Substitutions in a minibinder against dihydrofolate reductase

The target is dihydrofolate reductase: MTGPELFLVFARAQNGVIGQNGRLPWHIPADLAHFKRLTMGTPMIMGRATYDSLPGVLPGRRHIVLTRDEDWSGEDAEIAHDFDSAIHLANAARIAVIGGADVFAQAMPLARRIEMTEVHRDFEGDVTMPAPPADEWEETGRTDCPEDGNRPAYSFVTLRRRA

The starting binder is: SREEFRRMFMNGDFRAMYRFFRRRGLSEAEAERLLRYFRRFFRRMAAAGRFHRNRRYFRRQFREFLSLLEALLDFDFEALLR

Modelled complex:
């Protein structure tokens, strides 16, 4: 028990897109349900843009919003002004990091697990994220889900940091 | 009905939406909580100028929003909006 387990949760298109105009460019209800299962009962660290992208406060999960704006507030949001303070504020054995790209970048050096949904199609988007480097991250789980109607194929992938 | 409910939302008639939820058995607390999601969605649509888009675009956005809430929350909108 050497500190909390930070894990990143995100979905990423084949071409690296993770967002477009504050939204996901795809609609995959199973991935939203997957997100709920992964995060329920766990504090979530996120940036302001990600907080604003949510449909509202999600039940059963604390919302820790990382921002340098001293005057910002949000409904049922706990505010932290740097990443270490956010981890301390979360005060939990497991802590989810749910975006955006800047918050993922700050979390990456400390994270021990990634729960990535690979969306097997290219999408237009204004936010991208590189694939986790294979020499640093080992795939330890995968569930493949086939294409269904207009919905793209996708995979739920668990990655753990290599020793 | 789903069509009836969508019209209430399009008109920003949150009092009617509240009464709709209450008639379907939601408590005051449940109805108020659910309304907060629809108010936020309404503000988002208004801020983006999306209410002035064509009818097909709006219907798709509304349908996807309901699906999103069903996936993230424990509400069955098919039953609720019947």
């Amino acid at each position: 028990m050497t500190g909390p387990e930070l894990f990143l949760v995100f979905a990423r298109a084949q071409n690296g897109v993770i967002g477009q105009n504050g939204r996901l460019p795809w609609h995959i209800p199973a991935d939203l349900a997957h997100f709920k299962r992964l995060t329920m009962g766990t504090p979530m660290i996120m940036g302001r843009a990600t907080y604003d992208s949510l449909p509202g406060v999600l039940p059963g999960r604390r919302h820790i919003v990382l921002t340098r704006d001293e005057d910002w507030s949000g409904e049922d949001a706990e505010i932290a002004h740097d990443f270490d303070s956010a981890i301390h504020l979360a005060n939990a054995a497991r802590i989810a990091v749910i975006g955006g790209a800047d918050v993922f970048a700050q979390a990456m050096p400390l994270a021990r697990r990634i729960e990535m949904t690979e969306v097997h199609r290219d999408f237009e988007g204004d936010v991208t994220m590189p694939a986790p480097p294979a020499d640093e991250w080992e795939e330890t789980g995968r569930t493949d889900c086939p294409e269904d109607g207009n919905r793209p194929a996708y995979s739920f992938v668990t990655l753990r940091r290599r020793a | 009905s789903r069509e009836e409910f969508r019209r209430m939302f399009m008109n920003g008639d949150f009092r009617a939406m509240y009464r709709f939820f209450r008639r379907r058995g939601l408590s005051e607390a449940e109805a108020e909580r659910l309304l907060r999601y629809f108010r936020r969605f309404f503000r988002r649509m208004a801020a983006a100028g999306r209410f002035h888009r064509n009818r097909r675009y709006f219907r798709r956005q509304f349908r996807e929003f309901l699906s999103l809430l069903e996936a993230l929350l424990d509400f069955d909108f098919e039953a609720l909006l019947r």

All structures, and all verdicts on whether binding improves, declines or holds steady, are computed rather than measured.

Mutant 1 changes the starting binder, the first baseline, with Arg50→Trp in a loop and Ser67→Tyr and Leu72→Gln in helix 4. Together they are predicted to weaken binding. Leu72 lies against a hydrophobic patch formed by target Leu32, Phe35, Pro55 and Leu58. Glutamine keeps only the packing with Leu58, adding a hydrogen bond to target Arg61 and a backbone hydrogen bond to target Lys36. Tyr67 trades serine's hydrogen bond to target His27 for packing against His27, Pro29 and Leu32 and a bond to the Ile28 backbone. Trp50 makes no stable contact, and binder Gln61 loses its bond to target Arg23. The reduced packing at position 72 is a plausible cost, but the three effects are not separated here.

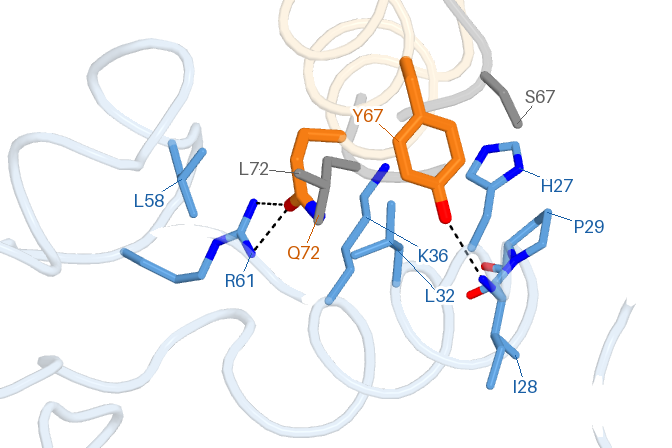
Leu72→Gln and Ser67→Tyr, with old side chains in gray, new ones in orange, and target residues including His27, Leu32, Leu58 and Arg61 in blue. These views use one predicted model apiece and draw its polar contacts as dashes; a bond that most other predictions lack is treated as absent in the text.

Mutant 2 carries Leu72→Tyr alone, which is predicted to weaken binding. Tyrosine reaches the same target residues as leucine, namely Leu32, Phe35, Pro55 and Leu58, so the contacts do not explain the decline. The larger, stiffer ring may fit less comfortably in this baseline.

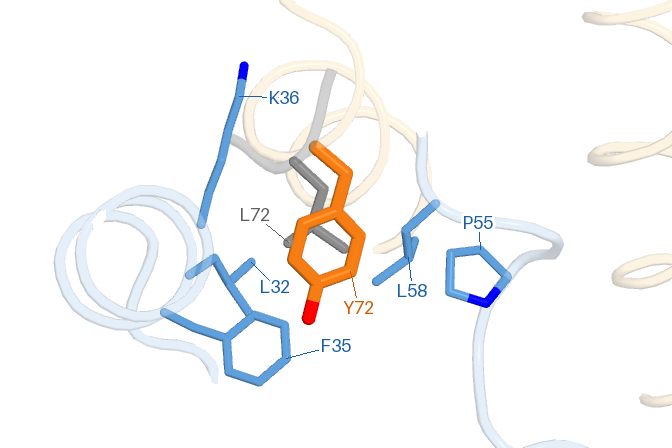
Leu72→Tyr beside target Leu32, Phe35, Lys36, Pro55 and Leu58.

Mutant 3 combines Arg36→Tyr and Tyr37→Glu in helix 3 with Leu73→Tyr in helix 4. Binding is predicted to weaken greatly. In the baseline, Arg36 forms a salt bridge with target Glu75, Tyr37 rests on target Pro55 and Gly56 while hydrogen bonding to the Val57 backbone, and Leu73 touches target Pro59. The mutant cannot be placed reliably on the target, so its contacts are unknown. Removing a charge pair and an aromatic packing surface together may leave helix 3 poorly anchored.

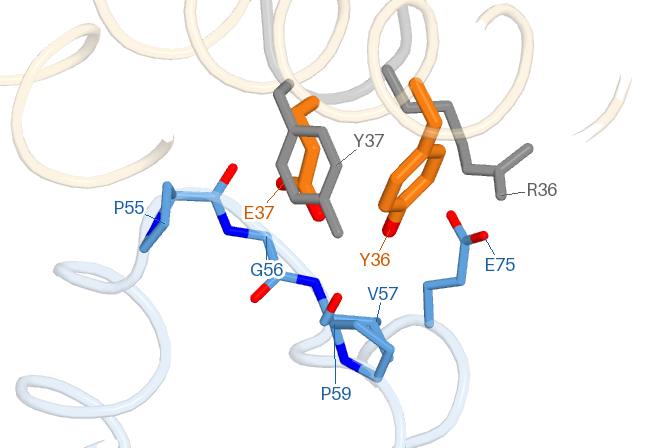
Tyr37→Glu and Arg36→Tyr with target Pro55, Gly56, Val57, Pro59 and Glu75.

In mutant 4, Leu73→Phe is predicted to weaken binding sharply. Leucine, at the end of helix 4, packs against target Pro59, and phenylalanine keeps that contact while also reaching Leu58. Nothing in these contacts accounts for so large a drop. Since tyrosine here was also part of an unfavorable mutant, the site may accommodate aromatic rings poorly.

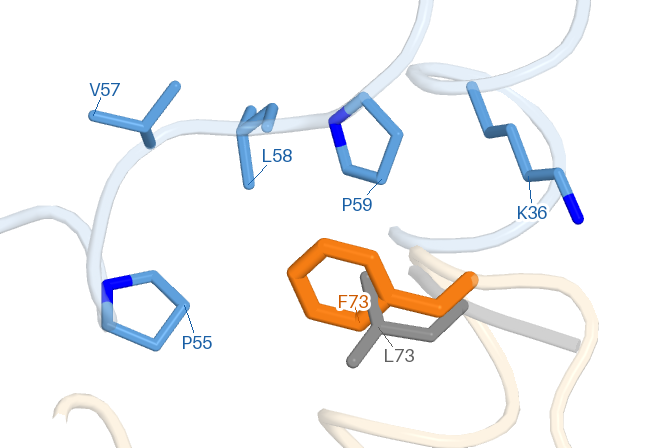
Leu73→Phe near target Val57, Leu58 and Pro59.

Mutant 5 makes the helix 4 substitution Leu69→Phe. The prediction is much weaker binding. Leu69 sits against target Pro55, and with phenylalanine no dependable bound arrangement emerges. Binder Tyr37, Arg40, Leu68 and Leu72 also gather around that proline, so there may be little room for a ring.

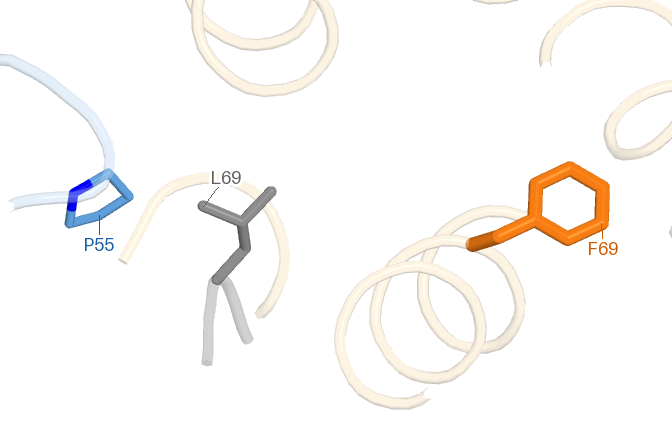
Leu69→Phe, laid onto the baseline pose, beside target Pro55.

Mutant 6 brings together Arg36→Lys, Arg50→Asn and Leu72→Arg, a set predicted to weaken binding severely. Its position on the target is uncertain. Lysine could in principle preserve the salt bridge to target Glu75, and asparagine removes a positive charge near target Arg23. Arg72 is the likeliest culprit, since it puts a charge where leucine meets the hydrophobic patch, although this mutant does not isolate it.

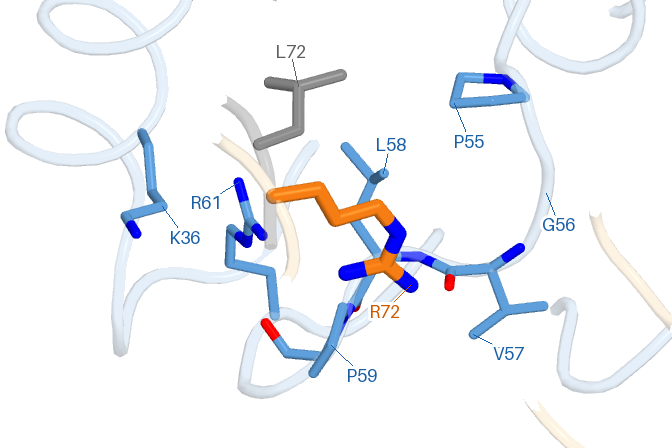
Leu72→Arg, overlaid on the baseline pose, with target residues including Lys36, Pro55, Leu58 and Arg61.

Mutant 7 has Leu72→Gln by itself, and binding is predicted to weaken. Glutamine stays against target Leu58 but gives up the packing with Leu32, Phe35 and Pro55. It gains hydrogen bonds to target Arg61 and the Leu32 backbone, plus a backbone bond to Lys36, while binder Glu64 picks up a salt bridge to target Arg23. These polar gains apparently do not repay the lost packing, perhaps because polar groups must shed water to make them.

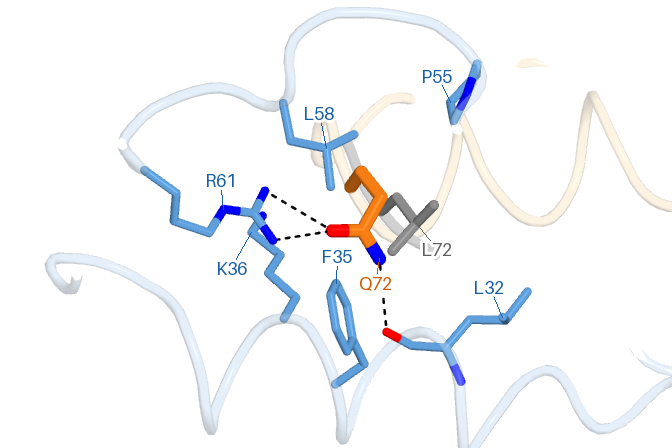
Leu72→Gln among target Leu32, Phe35, Lys36, Pro55, Leu58 and Arg61.

Mutant 8 joins Arg44→Met in helix 3 to Glu64→Val and Leu68→Asp in helix 4. Predicted binding is about unchanged, and the baseline stays. Met44 loses arginine's hydrogen bonds to the backbone of target Asp52 and Leu54 and only grazes Arg23. Val64 still lies against target His27. Asp68 keeps contact with target Leu32, loses Pro55 and hydrogen bonds to His27. Elsewhere, binder Ala71 reaches target Pro29, and binder Gln61 loses its bond to target Arg23. Either these positions are fairly tolerant or the gains and losses cancel.

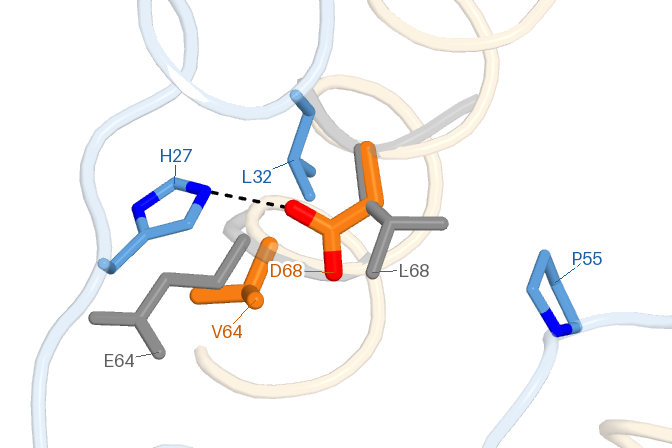
Leu68→Asp and Glu64→Val with target His27, Leu32 and Pro55.

Mutant 9, Glu64→Ala, is predicted to weaken binding. Glutamate packs against target His27, whereas alanine makes no lasting contact. Valine preserved that packing in mutant 8, which suggests that position 64 needs enough side chain to reach the histidine more than it needs a negative charge.

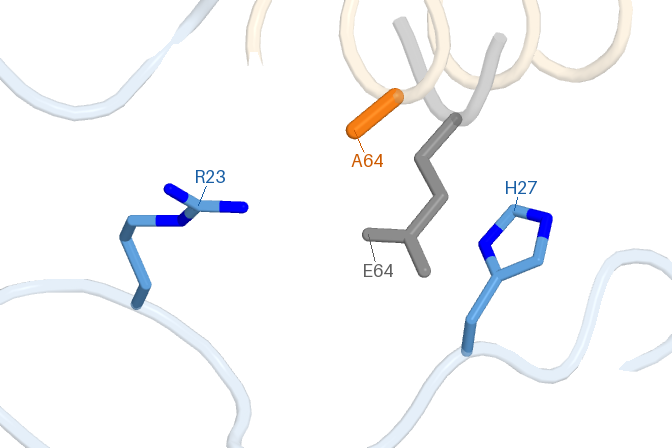
Glu64→Ala near target Arg23 and His27.

Mutant 10 introduces Ala71→Met in helix 4, with weaker binding as the predicted result. Alanine touches only target Leu32. Methionine adds target Pro29 and a backbone hydrogen bond to Lys36, and binder Tyr37 gains packing against target Val57, but binder Leu72 loses target Leu32. The long, flexible side chain may be costly to hold in place for the surface it covers.

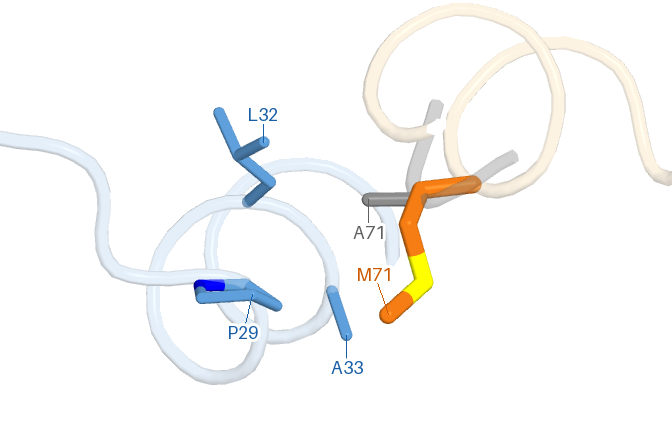
Ala71→Met beside target Pro29, Leu32 and Ala33.

In mutant 11 the substitution is Leu72→Lys, and it is predicted to weaken binding drastically. No trustworthy complex is obtained. Leucine's patch on the target is nonpolar and has Lys36 and Arg61 nearby, so a positive charge probably faces both poor solvation and repulsion. That reading also fits the arginine in mutant 6 and the smaller penalty for neutral glutamine.

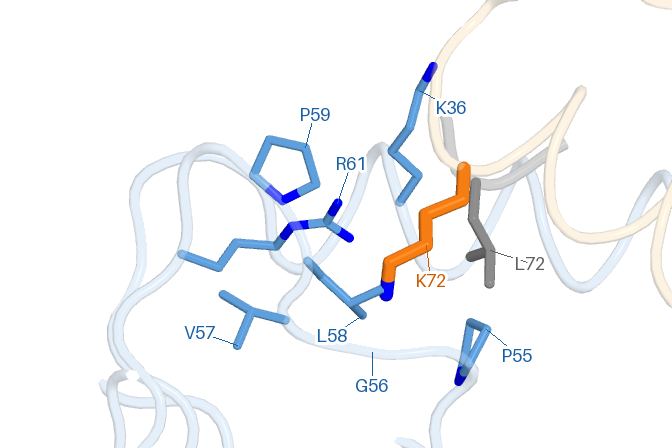
Leu72→Lys, superimposed on the baseline pose, with target residues including Lys36, Pro55, Leu58 and Arg61.

Mutant 12 introduces Ala71→Ile. It is predicted to strengthen binding and becomes the baseline. Isoleucine extends alanine's contact with target Leu32 to Pro29 and Ala33 and makes a backbone hydrogen bond to Lys36. Binder Arg44 also gains a bond to the backbone of target Ser53. In exchange, binder Leu72 loses target Leu32 and Phe35, and binder Leu69 eases away from target Pro55. Methionine also reached Pro29 and Lys36, so isoleucine's advantage may lie in the Ala33 contact and its more rigid, branched shape.

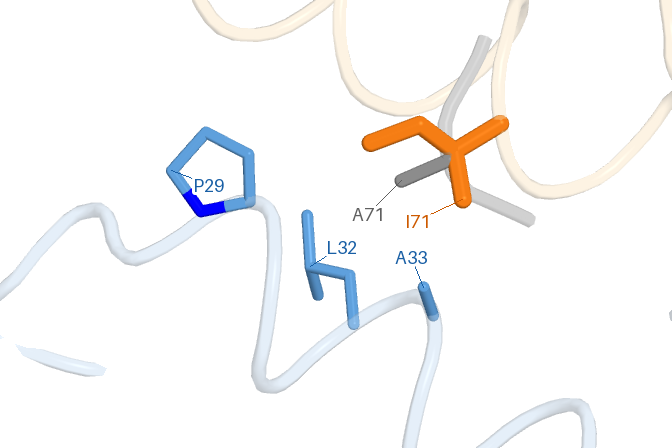
Ala71→Ile beside target Pro29, Leu32 and Ala33.

Mutant 13 adds Arg44→Leu, Glu64→Tyr and Asp74→Gly to the Ile71 baseline. The combination is predicted to weaken binding greatly, and it leaves the bound geometry unresolved. Leucine cannot reproduce arginine's hydrogen bonds to the backbone of target Asp52 and Ser53, and glycine removes the salt bridge from the loop after helix 4 to target Lys36. Tyrosine also puts more bulk at the position facing target His27. Any of these could contribute.

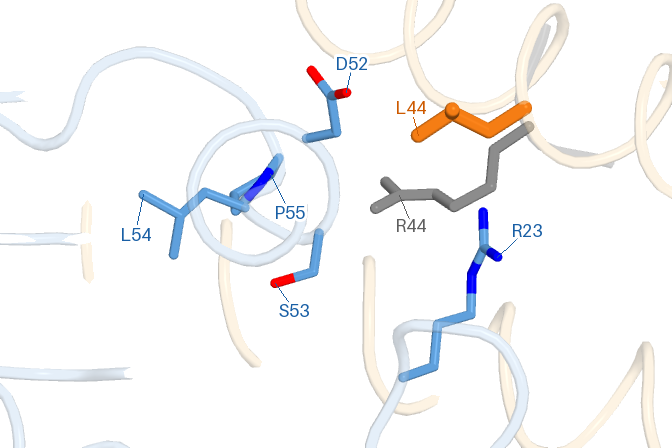
Arg44→Leu with target Arg23, Asp52, Ser53, Leu54 and Pro55.

Mutant 14 reverses a loop charge with Arg50→Glu. Binding is predicted to strengthen, and Glu50 is carried forward with Ile71. Neither residue at position 50 holds a steady contact here, and the only other difference is that binder Arg40 stops packing against target Pro55, so direct contacts do not explain the gain. Arg50 lay near target Arg23 in the starting design, making a longer-range electrostatic benefit plausible.

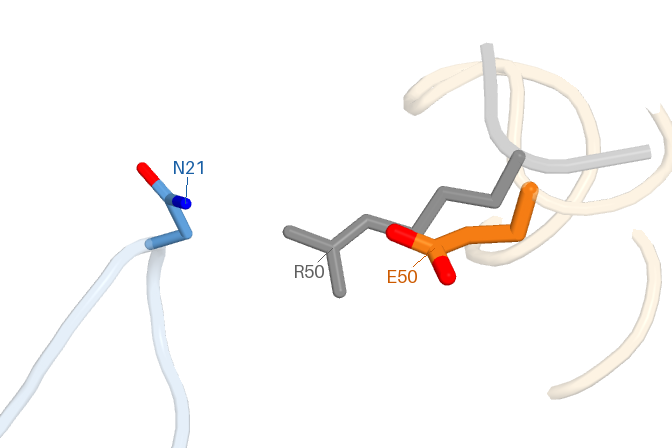
Arg50→Glu shown with target Asn21.

Mutant 15 alters helix 4 with Arg63→Glu, Glu64→Asn and Leu72→Tyr. The set is predicted to strengthen binding, and all three enter the baseline. Position 63 has no persistent target contact before or after, and Asn64 maintains the packing against target His27. Leu72 by now touches only target Leu58, whereas tyrosine covers Leu32, Phe35, Lys36, Pro55 and Leu58. The same substitution was unfavorable in mutant 2, where leucine already covered the patch. Tyrosine may restore packing lost since Ile71 arrived, though its share cannot be separated from those of Glu63 and Asn64.

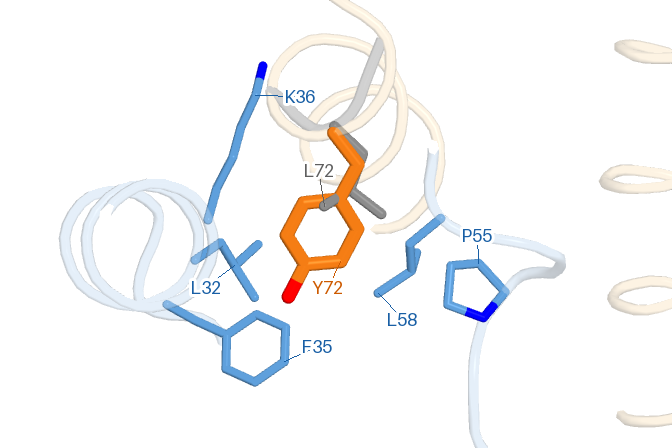
Leu72→Tyr among target Leu32, Phe35, Lys36, Pro55 and Leu58.

Mutant 16 carries Asn64→His, Leu68→Trp and Asp74→Glu, and much weaker binding is predicted. His64 keeps the packing with target His27, adds a hydrogen bond to it and reaches Leu32. Trp68 spreads from target Leu32 and Pro55 to Gly56 and Leu58, and Glu74 retains the salt bridge to target Lys36. Despite further gains nearby, binder Arg36 loses its salt bridge to target Glu75, binder Ser67 its bond to target His27, and binder Tyr72 its contact with target Pro55. The bulky tryptophan may displace established interactions, but it is not tested alone.

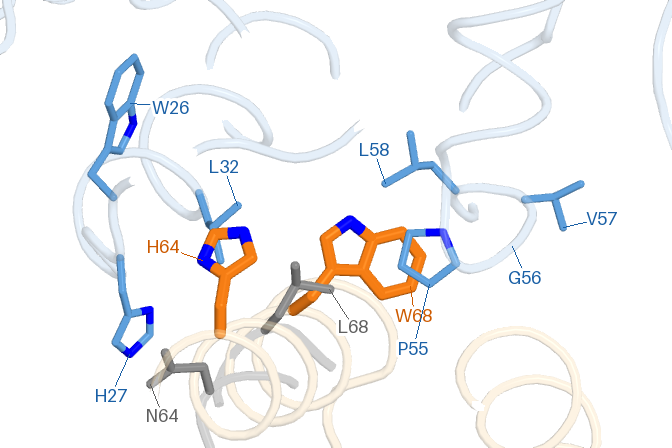
Leu68→Trp and Asn64→His with target residues including His27, Leu32, Pro55, Gly56 and Leu58.

Mutant 17, Leu69→Glu, is predicted to weaken binding sharply. Leu69 only brushes target Pro55 in this baseline, yet the glutamate mutant cannot be positioned with any certainty. So slight a contact hardly explains the result. Given that phenylalanine also fared badly, leucine may help pack the binder's own helices in a space that accepts neither a charge nor a ring.

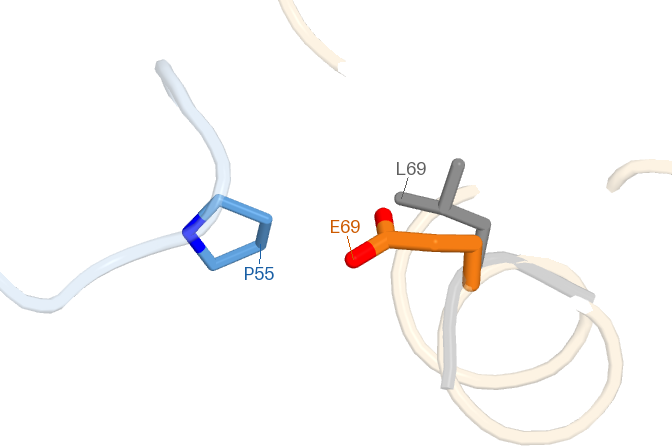
Leu69→Glu beside target Pro55.

The best design overall is mutant 15, which carries Arg50→Glu, Arg63→Glu, Glu64→Asn, Ala71→Ile and Leu72→Tyr. It is predicted to bind far more strongly than the starting design, and its interface is modelled with confidence.

Its sequence is: SREEFRRMFMNGDFRAMYRFFRRRGLSEAEAERLLRYFRRFFRRMAAAGEFHRNRRYFRRQFENFLSLLEIYLDFDFEALLR

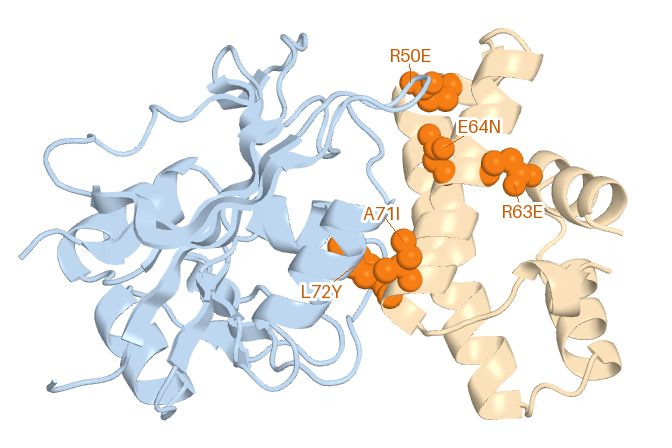
The whole final complex, with the target in pale blue, the binder in pale orange and the side chains that differ from the start as orange spheres.

The predictions favor a binder whose helix 4 covers the target's nonpolar surface around Pro29, Leu32, Phe35, Pro55 and Leu58. Binder position 71 does best with branched isoleucine. Position 72 suits an uncharged, largely hydrophobic side chain: leucine in the starting context, or tyrosine alongside the other final substitutions. Leucines remain at 68, 69 and 73. Target His27 is met by a hydrogen bond from binder Ser67 and by a side chain larger than alanine at 64.

Helix 3 of the favored binder lays Tyr37 over target Pro55 and Gly56, and uses Arg40 and Arg44 to bond to the target backbone at Tyr51, Asp52 and Leu54. Salt bridges join binder Arg36 to target Glu75 and binder Asp74 to target Lys36, and binder Gln61 bonds to target Arg23, although none of these binder residues is changed in isolation. Glutamate is preferred to arginine at binder position 50, even without a direct contact. The predictions argue against a positive charge or glutamine at 72, phenylalanine or glutamate at 69, an aromatic ring at 73, methionine at 71, and added bulk that wins new contacts at the expense of existing ones.